Shaping a minibinder for a Saccharothrix CBM2 domain

The starting design is a 67-residue minibinder that lays its second and third helices, and the loop between them, across a sheet of a CBM2 domain-containing protein from Saccharothrix. All structures and outcomes here reflect how a computer model sees the interface, not laboratory measurements.

Target: MITLTTTAAAAPAIGSSPVPAQVECRVEHTVTDFGFGFNALLKVTNTGPDPVTGWRVEFDLSPNAVIKTTFGGRFTSSSGHIQVNAPDWLPTLAPGRYANIGFNGSKPTGTGVTASNVTLDDVPCTT

Starting design: MIEEIRELLDELDDEPDPPIALVARPLRAVLEDEEDNPDDPEFMDDLKELVEVAMEYAARKQREEDD

Folding the sequences together gives this model.
């Protein structure tokens, strides 16, 4: 007889919940380009009516840029598509609260640096 | 601890029209936004490192322009 074991893996993140279209956000970008490197600051504000707990900010970094130093969250990648998770000291963005996300790194001289397609919990932020 | 970071940023802001000053204003704005945060060591260490690297990058940029 084969024993059926219910594998209770930690619930995988299901895509966006169908219930709340309540996440709204705005992003303010400040980027300083040094040629060989850059400094970037994203201020992501929860403009929606509900708190966002365990928040996740994602964005696309210019393909030739590499992050070296980070601030404001737990970065899970350093190039390409960037994901920043809520740090222990700021687990929730109440309505009107912001996350200041900072990073600097290297890039080839003569290329630009952008952080585009910024989302908060999969919701595109306005500019 | 915040005062140490503020002093580093003051050094950045004192240079007239160099790349250093361009990075100092937005970093100071972040410090002002976060002045009410608790003294979390991770937060303070990360912000200090970000500022120090920005200072290093700006100084390098200035040397390249002086050539």
């Amino acid at each position: 007889m084969i024993t059926l074991t219910t594998t209770a893996a930690a619930a995988p993140a299901i895509g966006s919940s169908p219930v709340p279209a309540q996440v709204e956000c705005r992003v303010e970008h400040t980027v300083t380009d040094f040629g060989f490197g850059f400094n970037a600051l994203l201020k992501v504000t929860n403009t929606g009516p509900d708190p966002v707990t365990g928040w996740r900010v994602e964005f696309d970094l210019s393909p030739n840029a590499v992050i070296k130093t980070t601030f404001g969250g737990r970065f899970t990648s350093s190039s390409g598509h960037i994901q920043v998770n809520a740090p222990d000291w700021l687990p929730t963005l109440a309505p009107g609260r912001y996350a200041n996300i900072g990073f600097n790194g290297s890039k080839p001289t003569g290329t630009g640096v952008t952080a585009s397609n910024v989302t908060l919990d999969d919701v595109p932020c306005t500019t | 601890m915040i005062e140490e970071i503020r002093e580093l940023l003051d050094e950045l802001d004192d240079e007239p029209d160099p790349p250093i000053a361009l990075v100092a204003r937005p970093l100071r704005a972040v410090l002002e936004d976060e002045e009410d945060n608790p003294d979390d060591p991770e937060f303070m260490d990360d912000l200090k490192e970000l500022v120090e690297v920005a200072m290093e990058y700006a100084a390098r940029k200035q040397r390249e322009e002086d050539d």

The binder's second helix runs past target Phe34, Leu41 and Asn100, its loop meets target Trp89, and its third helix stretches from target Phe71 to Phe36. Each design is made from, and compared with, the best so far, called the parent. All changes are in the binder.

Is it worth making p.Leu50His, p.Ala54Met and p.Lys61Arg? Probably, yes: a gain in binding is predicted, and this design becomes the parent. In the third helix, His50 still packs on target Phe71 and adds hydrogen bonds to target Asn39, Thr69 and Asn104, which leucine's side chain cannot make. Met54 rests on target Phe34, Asn39 and Asn104, which alanine hardly reached. Arg61 adds a hydrogen bond to the backbone of target Phe34. Any of these may contribute.

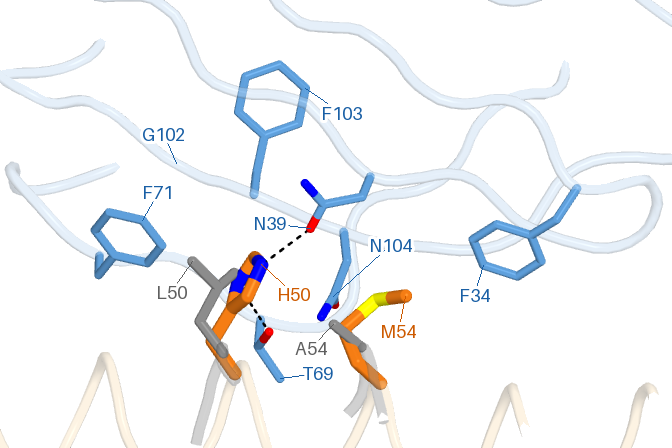
The changes p.Leu50His and p.Ala54Met near target Phe34, Asn39, Thr69 and Asn104, with old side chains gray, new ones orange and target residues blue. These views use one predicted model apiece and draw its polar contacts as dashes; only those that persist from model to model count as bonds in the text.

Is the design with p.Val23Tyr and p.Leu47Ser worth pursuing? No, it is predicted to bind far worse. In the parent, Val23 in the second helix sits against target Thr32 and Asn39, and Leu47 in the third against target Phe71. The variant cannot be placed reliably, so its contacts are unknown. Tyrosine may be too bulky, or serine too small and polar.

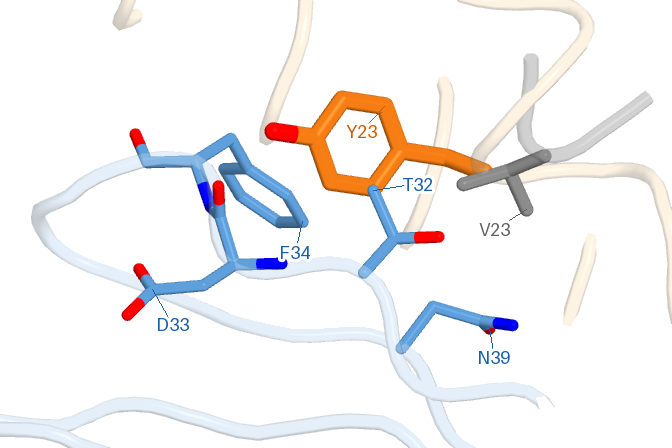
The change p.Val23Tyr, laid onto the parent's pose, near target Thr32, Phe34 and Asn39.

Might p.Pro19Lys with p.Glu34Asp be expected to bind more poorly? No, it should bind better by this prediction, and both changes are kept. Lys19 lies on target Phe34 as proline did. In the loop, Glu34 only grazed target Arg97 and Asn100, and the shorter Asp34 has no lasting contact. Nearby, binder Asp36 gains a salt bridge to target Arg97, so the benefit may be indirect.

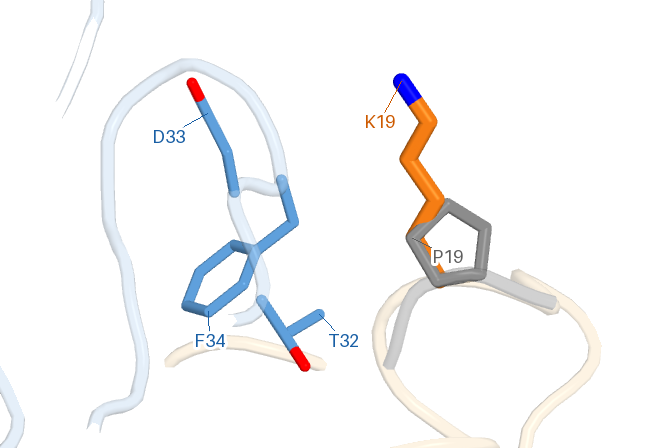
The change p.Pro19Lys near target Thr32, Asp33 and Phe34.

Is complex formation favoured or disfavoured by p.Lys19Ile with p.Asp40Asn? Neither; predicted binding is about the same, and the parent stays. Isoleucine packs on target Phe34 as lysine did, suggesting that a hydrocarbon surface suffices there. Asn40 stays against target Trp89 but lacks aspartate's hydrogen bond.

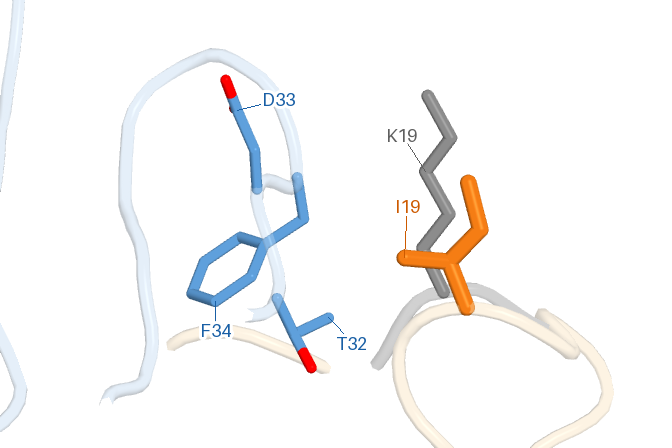
The change p.Lys19Ile near target Thr32, Asp33 and Phe34.

Would p.Val23Ile, p.Glu49Lys, p.Arg61Tyr and p.Glu64Asp be worth making? Probably not; binding is predicted to fall. Ile23 and Tyr61 each add packing on target Phe34, but Lys49 largely leaves target Thr69, and the shorter Asp64 scarcely reaches target Phe36. Binder Asp36 also loses its salt bridge. These losses may outweigh the added packing.

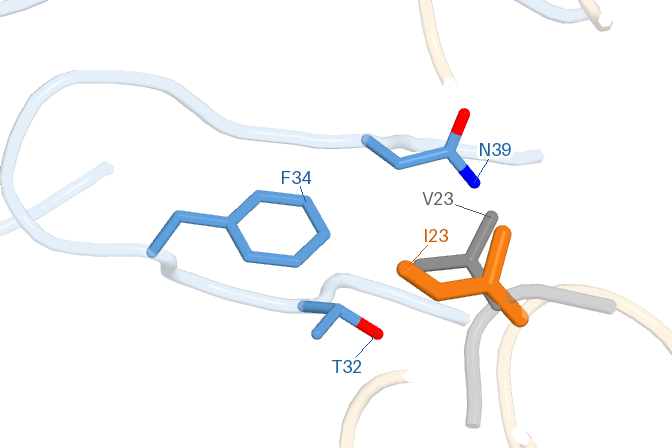
The change p.Val23Ile near target Thr32, Phe34 and Asn39.

Is a design with p.Pro26Gln, p.Asn37Gly, p.Asp40Asn and p.Tyr57Phe worth pursuing? Yes, it is predicted to bind better and becomes the parent. Gln26 packs on target Leu41, whereas proline met target Thr30. Gly37, like the asparagine before it, makes little contact, and Asn40 this time retains the hydrogen bond to target Trp89. Phe57 stays among target Phe34, Phe36 and Gly105, trading contact with target Asn104 for Gly37. That aromatic patch appears not to need tyrosine's hydroxyl, though no change can be credited alone.

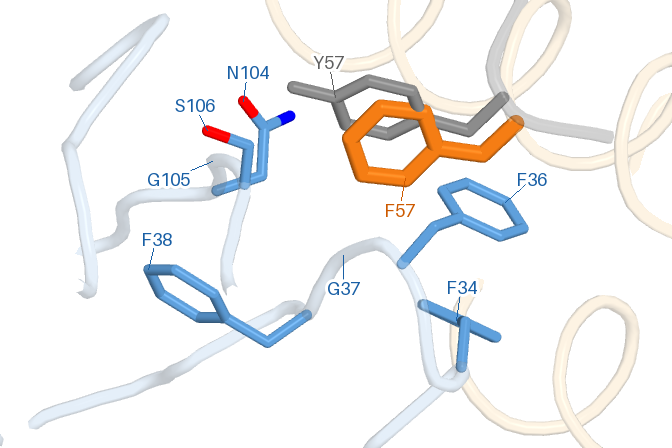
The change p.Tyr57Phe near target Phe34, Phe36, Gly37 and Gly105.

Might p.Asp34Glu, p.Val53Thr, p.Met54Ala and p.Gln62Arg weaken binding? Yes, poorer binding is expected. Glu34 adds a salt bridge to target Arg97, Thr53 keeps valine's contacts, and position 62 stays clear of the target. Ala54, however, gives up methionine's packing on target Phe34 and Asn39, plausibly leaving a gap that the gains cannot offset.

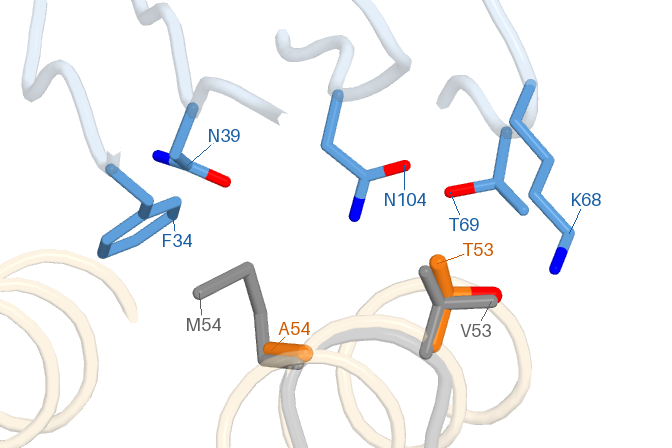
The changes p.Val53Thr and p.Met54Ala near target Phe34, Asn39, Lys68 and Asn104.

Do p.Gln26Ile and p.Asn40Phe favour or disfavour the complex? Neither, by prediction, and they are not kept. Ile26 touches target Thr30 as well as Leu41. Phe40 packs on target Trp89 but cannot make asparagine's hydrogen bond. The effects may cancel, or both positions may be tolerant.

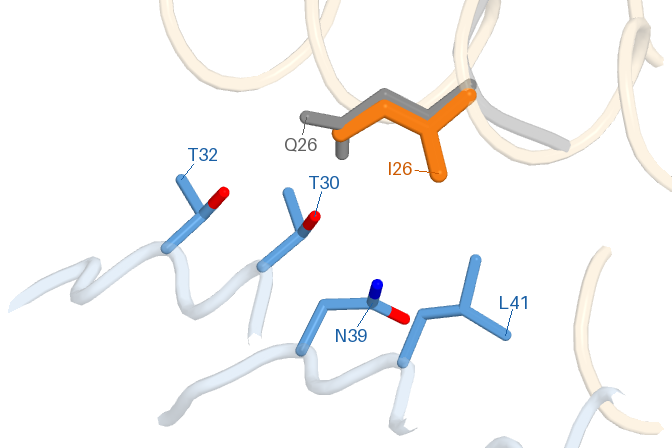
The change p.Gln26Ile near target Thr30 and Leu41.

What about p.Leu22Gln with p.Arg60Lys: worth it? Probably not, as weaker binding is predicted. Gln22 loses leucine's faint touch on target Thr32, while Lys60 packs on target Phe36 as arginine did. Arginine's flat guanidinium group may suit that ring better, and binder Asp36 and Asn40 loosen their hold on target Trp89, but the contacts give no clear cause.

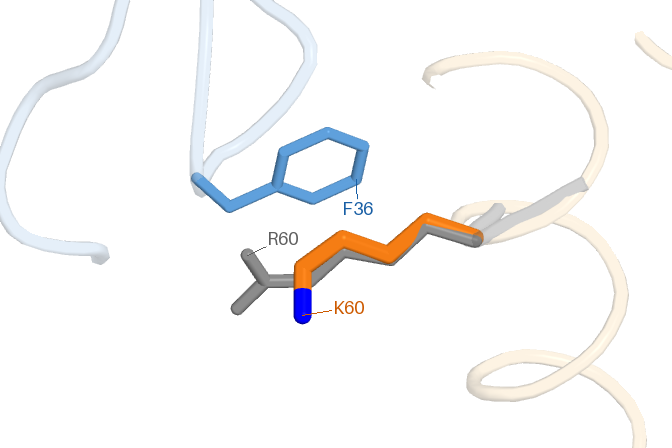
The change p.Arg60Lys beside target Phe36.

Is the combination of p.Asp46Leu, p.Val53Thr and p.Met54Ser worth pursuing? No, its predicted binding is far worse. Leu46 still meets target Phe71, and Thr53 still meets target Lys68, Thr69 and Asn104. Little Ser54 leaves target Phe34 and only brushes target Asn39. Shrinking position 54 again looks costly, although both designs that do so also carry Thr53, which may share the blame.

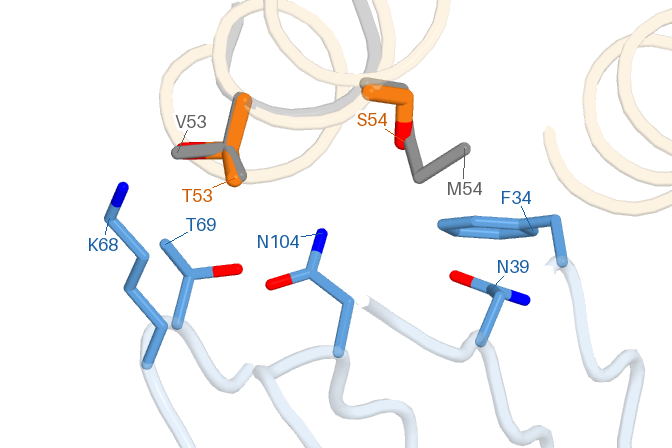
The changes p.Val53Thr and p.Met54Ser near target Phe34, Asn39, Thr69 and Asn104.

Should p.Glu42Ala with p.Phe43Val be expected to bind more poorly? Yes, a loss is predicted. Early in the third helix, Ala42 drops glutamate's marginal contact with target Trp89. Val43 still touches that tryptophan but offers less surface than phenylalanine, and binder Asn40 loses its hydrogen bond to it. The smaller side chains may cradle the ring less well.

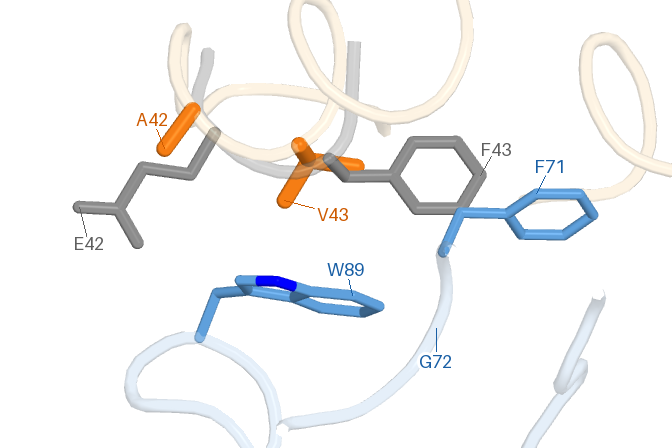
The changes p.Phe43Val and p.Glu42Ala near target Phe71, Gly72 and Trp89.

Is complex formation favoured or disfavoured by p.Asn40Leu with p.Arg60Ala? Disfavoured, in the prediction. Leu40 packs on target Trp89 without asparagine's hydrogen bond, and Ala60 offers target Phe36 just a methyl group. Since the design with Phe40 loses that bond at no net cost, removing the arginine is the likelier cause.

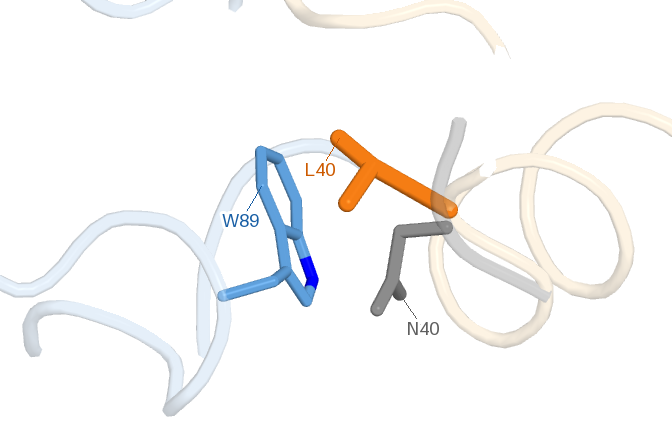
The change p.Asn40Leu beside target Trp89.

Is it worth trying p.Lys19Val, p.Glu35Ile and p.Phe57Ile? Probably not; binding is expected to drop. Ile35 gains packing on target Arg97, but Val19 keeps only target Phe34, losing lysine's contact with target Thr32 and its hydrogen bond to the backbone of target Asp33. Ile57 no longer reaches target Gly37 and Gly105. A flat ring probably fits over these glycines better than a branched chain.

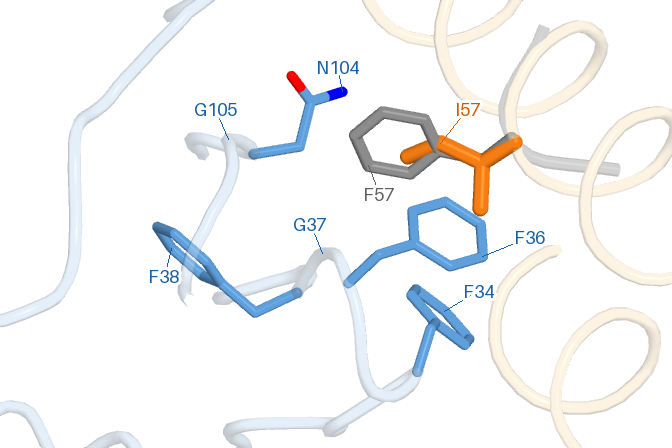
The change p.Phe57Ile near target Phe34, Phe36, Gly37 and Gly105.

Is the design with p.His50Asn and p.Met54Leu worth pursuing? Not for binding, which is predicted to be about the same, so the parent stands. Asn50 keeps hydrogen bonds to target Thr69 and, through the backbone, Asn104, but loses the one to target Asn39. Leu54 packs only on target Phe34. Part of the polar network and a sizeable hydrophobic side chain are apparently enough.

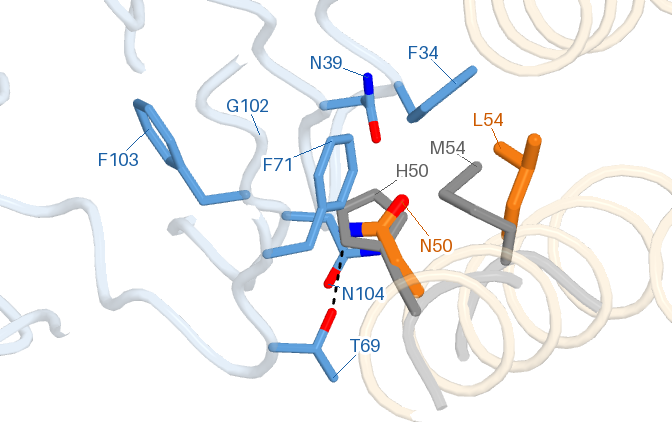
The changes p.His50Asn and p.Met54Leu near target Phe34, Asn39, Thr69 and Asn104.

Might p.Val30Phe with p.Glu35Gln bind more poorly? Yes, the prediction is for weaker binding. In the second helix, Phe30 adds target Leu41 to valine's contacts with target Phe71 and Asn100. Gln35 just skims target Arg97, where glutamate had no lasting contact. The contacts do not explain the loss, though the larger ring may crowd the site.

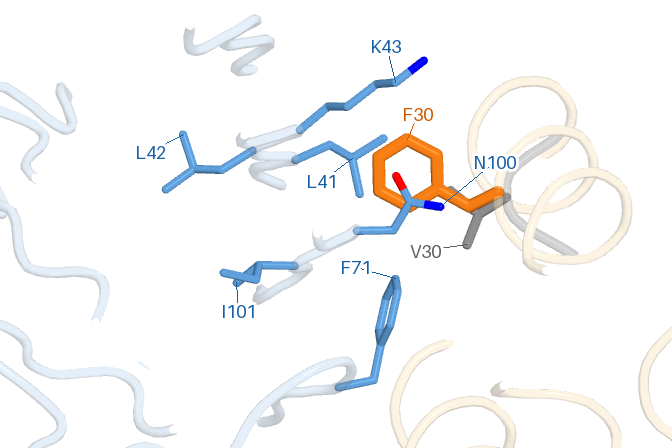
The change p.Val30Phe near target Leu41, Phe71 and Asn100.

Do p.Leu47Lys and p.Arg60Phe favour or disfavour the complex? They are predicted to disfavour it strongly. Lys47 still touches target Phe71, and Phe60 target Phe36, while binder Asp36 and Asn40 lose contacts with target Trp89. Lysine brings a charge where leucine offered only hydrocarbon, which is probably costly, and the lost arginine may matter too.

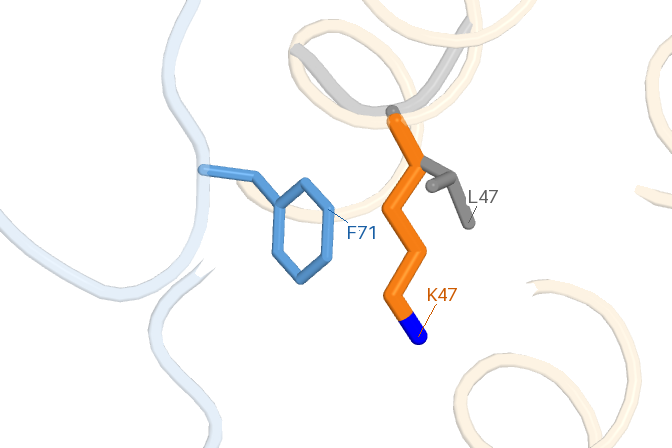
The change p.Leu47Lys beside target Phe71.

Would p.Leu47Met with p.Glu65Ala be worth making? Probably, yes; stronger binding is predicted, and this design becomes the parent. Met47 packs on target Phe71 as leucine did, and binder Val30 regains contact with target Leu41. Flexible, nonpolar methionine may fit the ring more closely. Position 65 has no lasting target contact before or after, though removing its charge could also help.

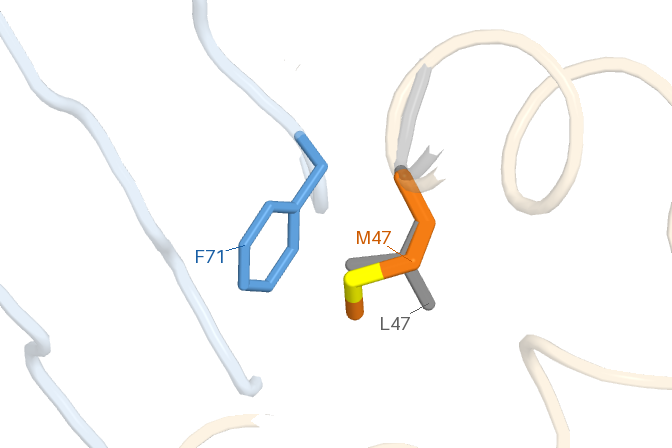
The change p.Leu47Met beside target Phe71.

Is a design with p.Leu27Asn, p.Glu35Val, p.Asp46Glu and p.Val53Ile worth pursuing? No, it is predicted to bind worse. Polar Asn27 nearly loses leucine's contact with target Phe71, and Val35 cannot form the salt bridge that Glu35 makes with target Arg97 in this parent. Glu46 stays on target Phe71, while Ile53 keeps target Thr69 and Asn104 but loses Lys68. Several losses probably add up.

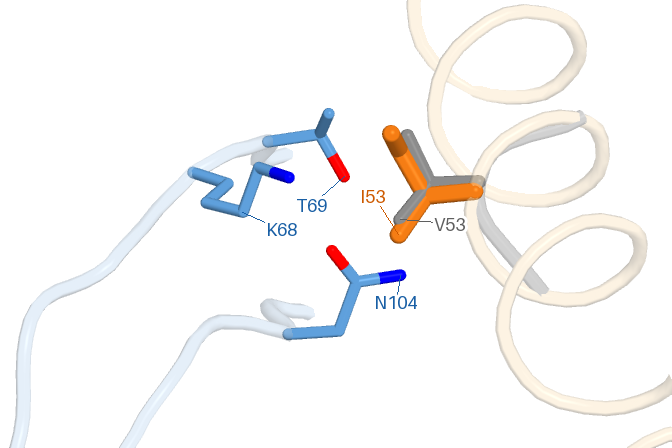
The change p.Val53Ile near target Lys68, Thr69 and Asn104.

The best design overall carries p.Pro19Lys, p.Pro26Gln, p.Glu34Asp, p.Asn37Gly, p.Asp40Asn, p.Leu47Met, p.Leu50His, p.Ala54Met, p.Tyr57Phe, p.Lys61Arg and p.Glu65Ala. It is predicted to bind far better than the starting design, with a confidently modelled interface.

Final design: MIEEIRELLDELDDEPDPKIALVARQLRAVLEDDEDGPDNPEFMDDMKEHVEVMMEFAARRQREADD

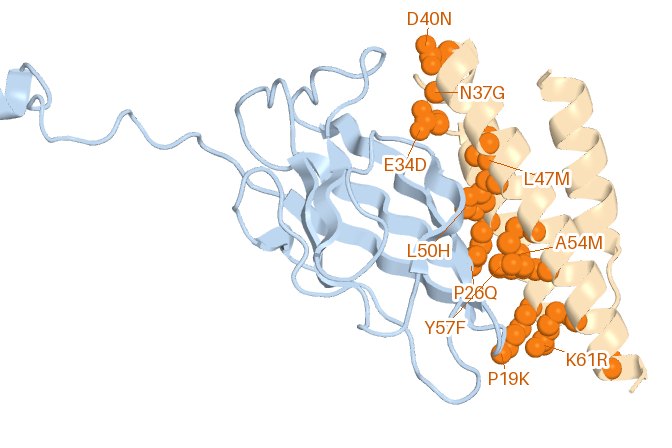
The final complex, with the target pale blue, the binder pale orange and side chains that differ from the start as orange spheres.

What does this target want from a binder? Because the changes come in groups, each preference is an inference, but the predictions favour covering its exposed aromatic rings. Target Phe71 suits nonpolar side chains at binder positions 27 and 47, with methionine at 47 in the best design. Target Phe34 and Phe36 suit methionine or leucine at 54, an aromatic ring at 57 and arginines at 60 and 61. Target Trp89 suits phenylalanine at 43, while position 40 seems more forgiving.

Between the rings, the predictions favour histidine or asparagine at binder position 50 to hydrogen-bond with target Thr69 and Asn104, along with acidic loop residues near target Arg97 and valines at 23, 30 and 53. They argue against serine or lysine at 47, small side chains at 54, bulky rings at 23 or 30, and replacing binder Arg60.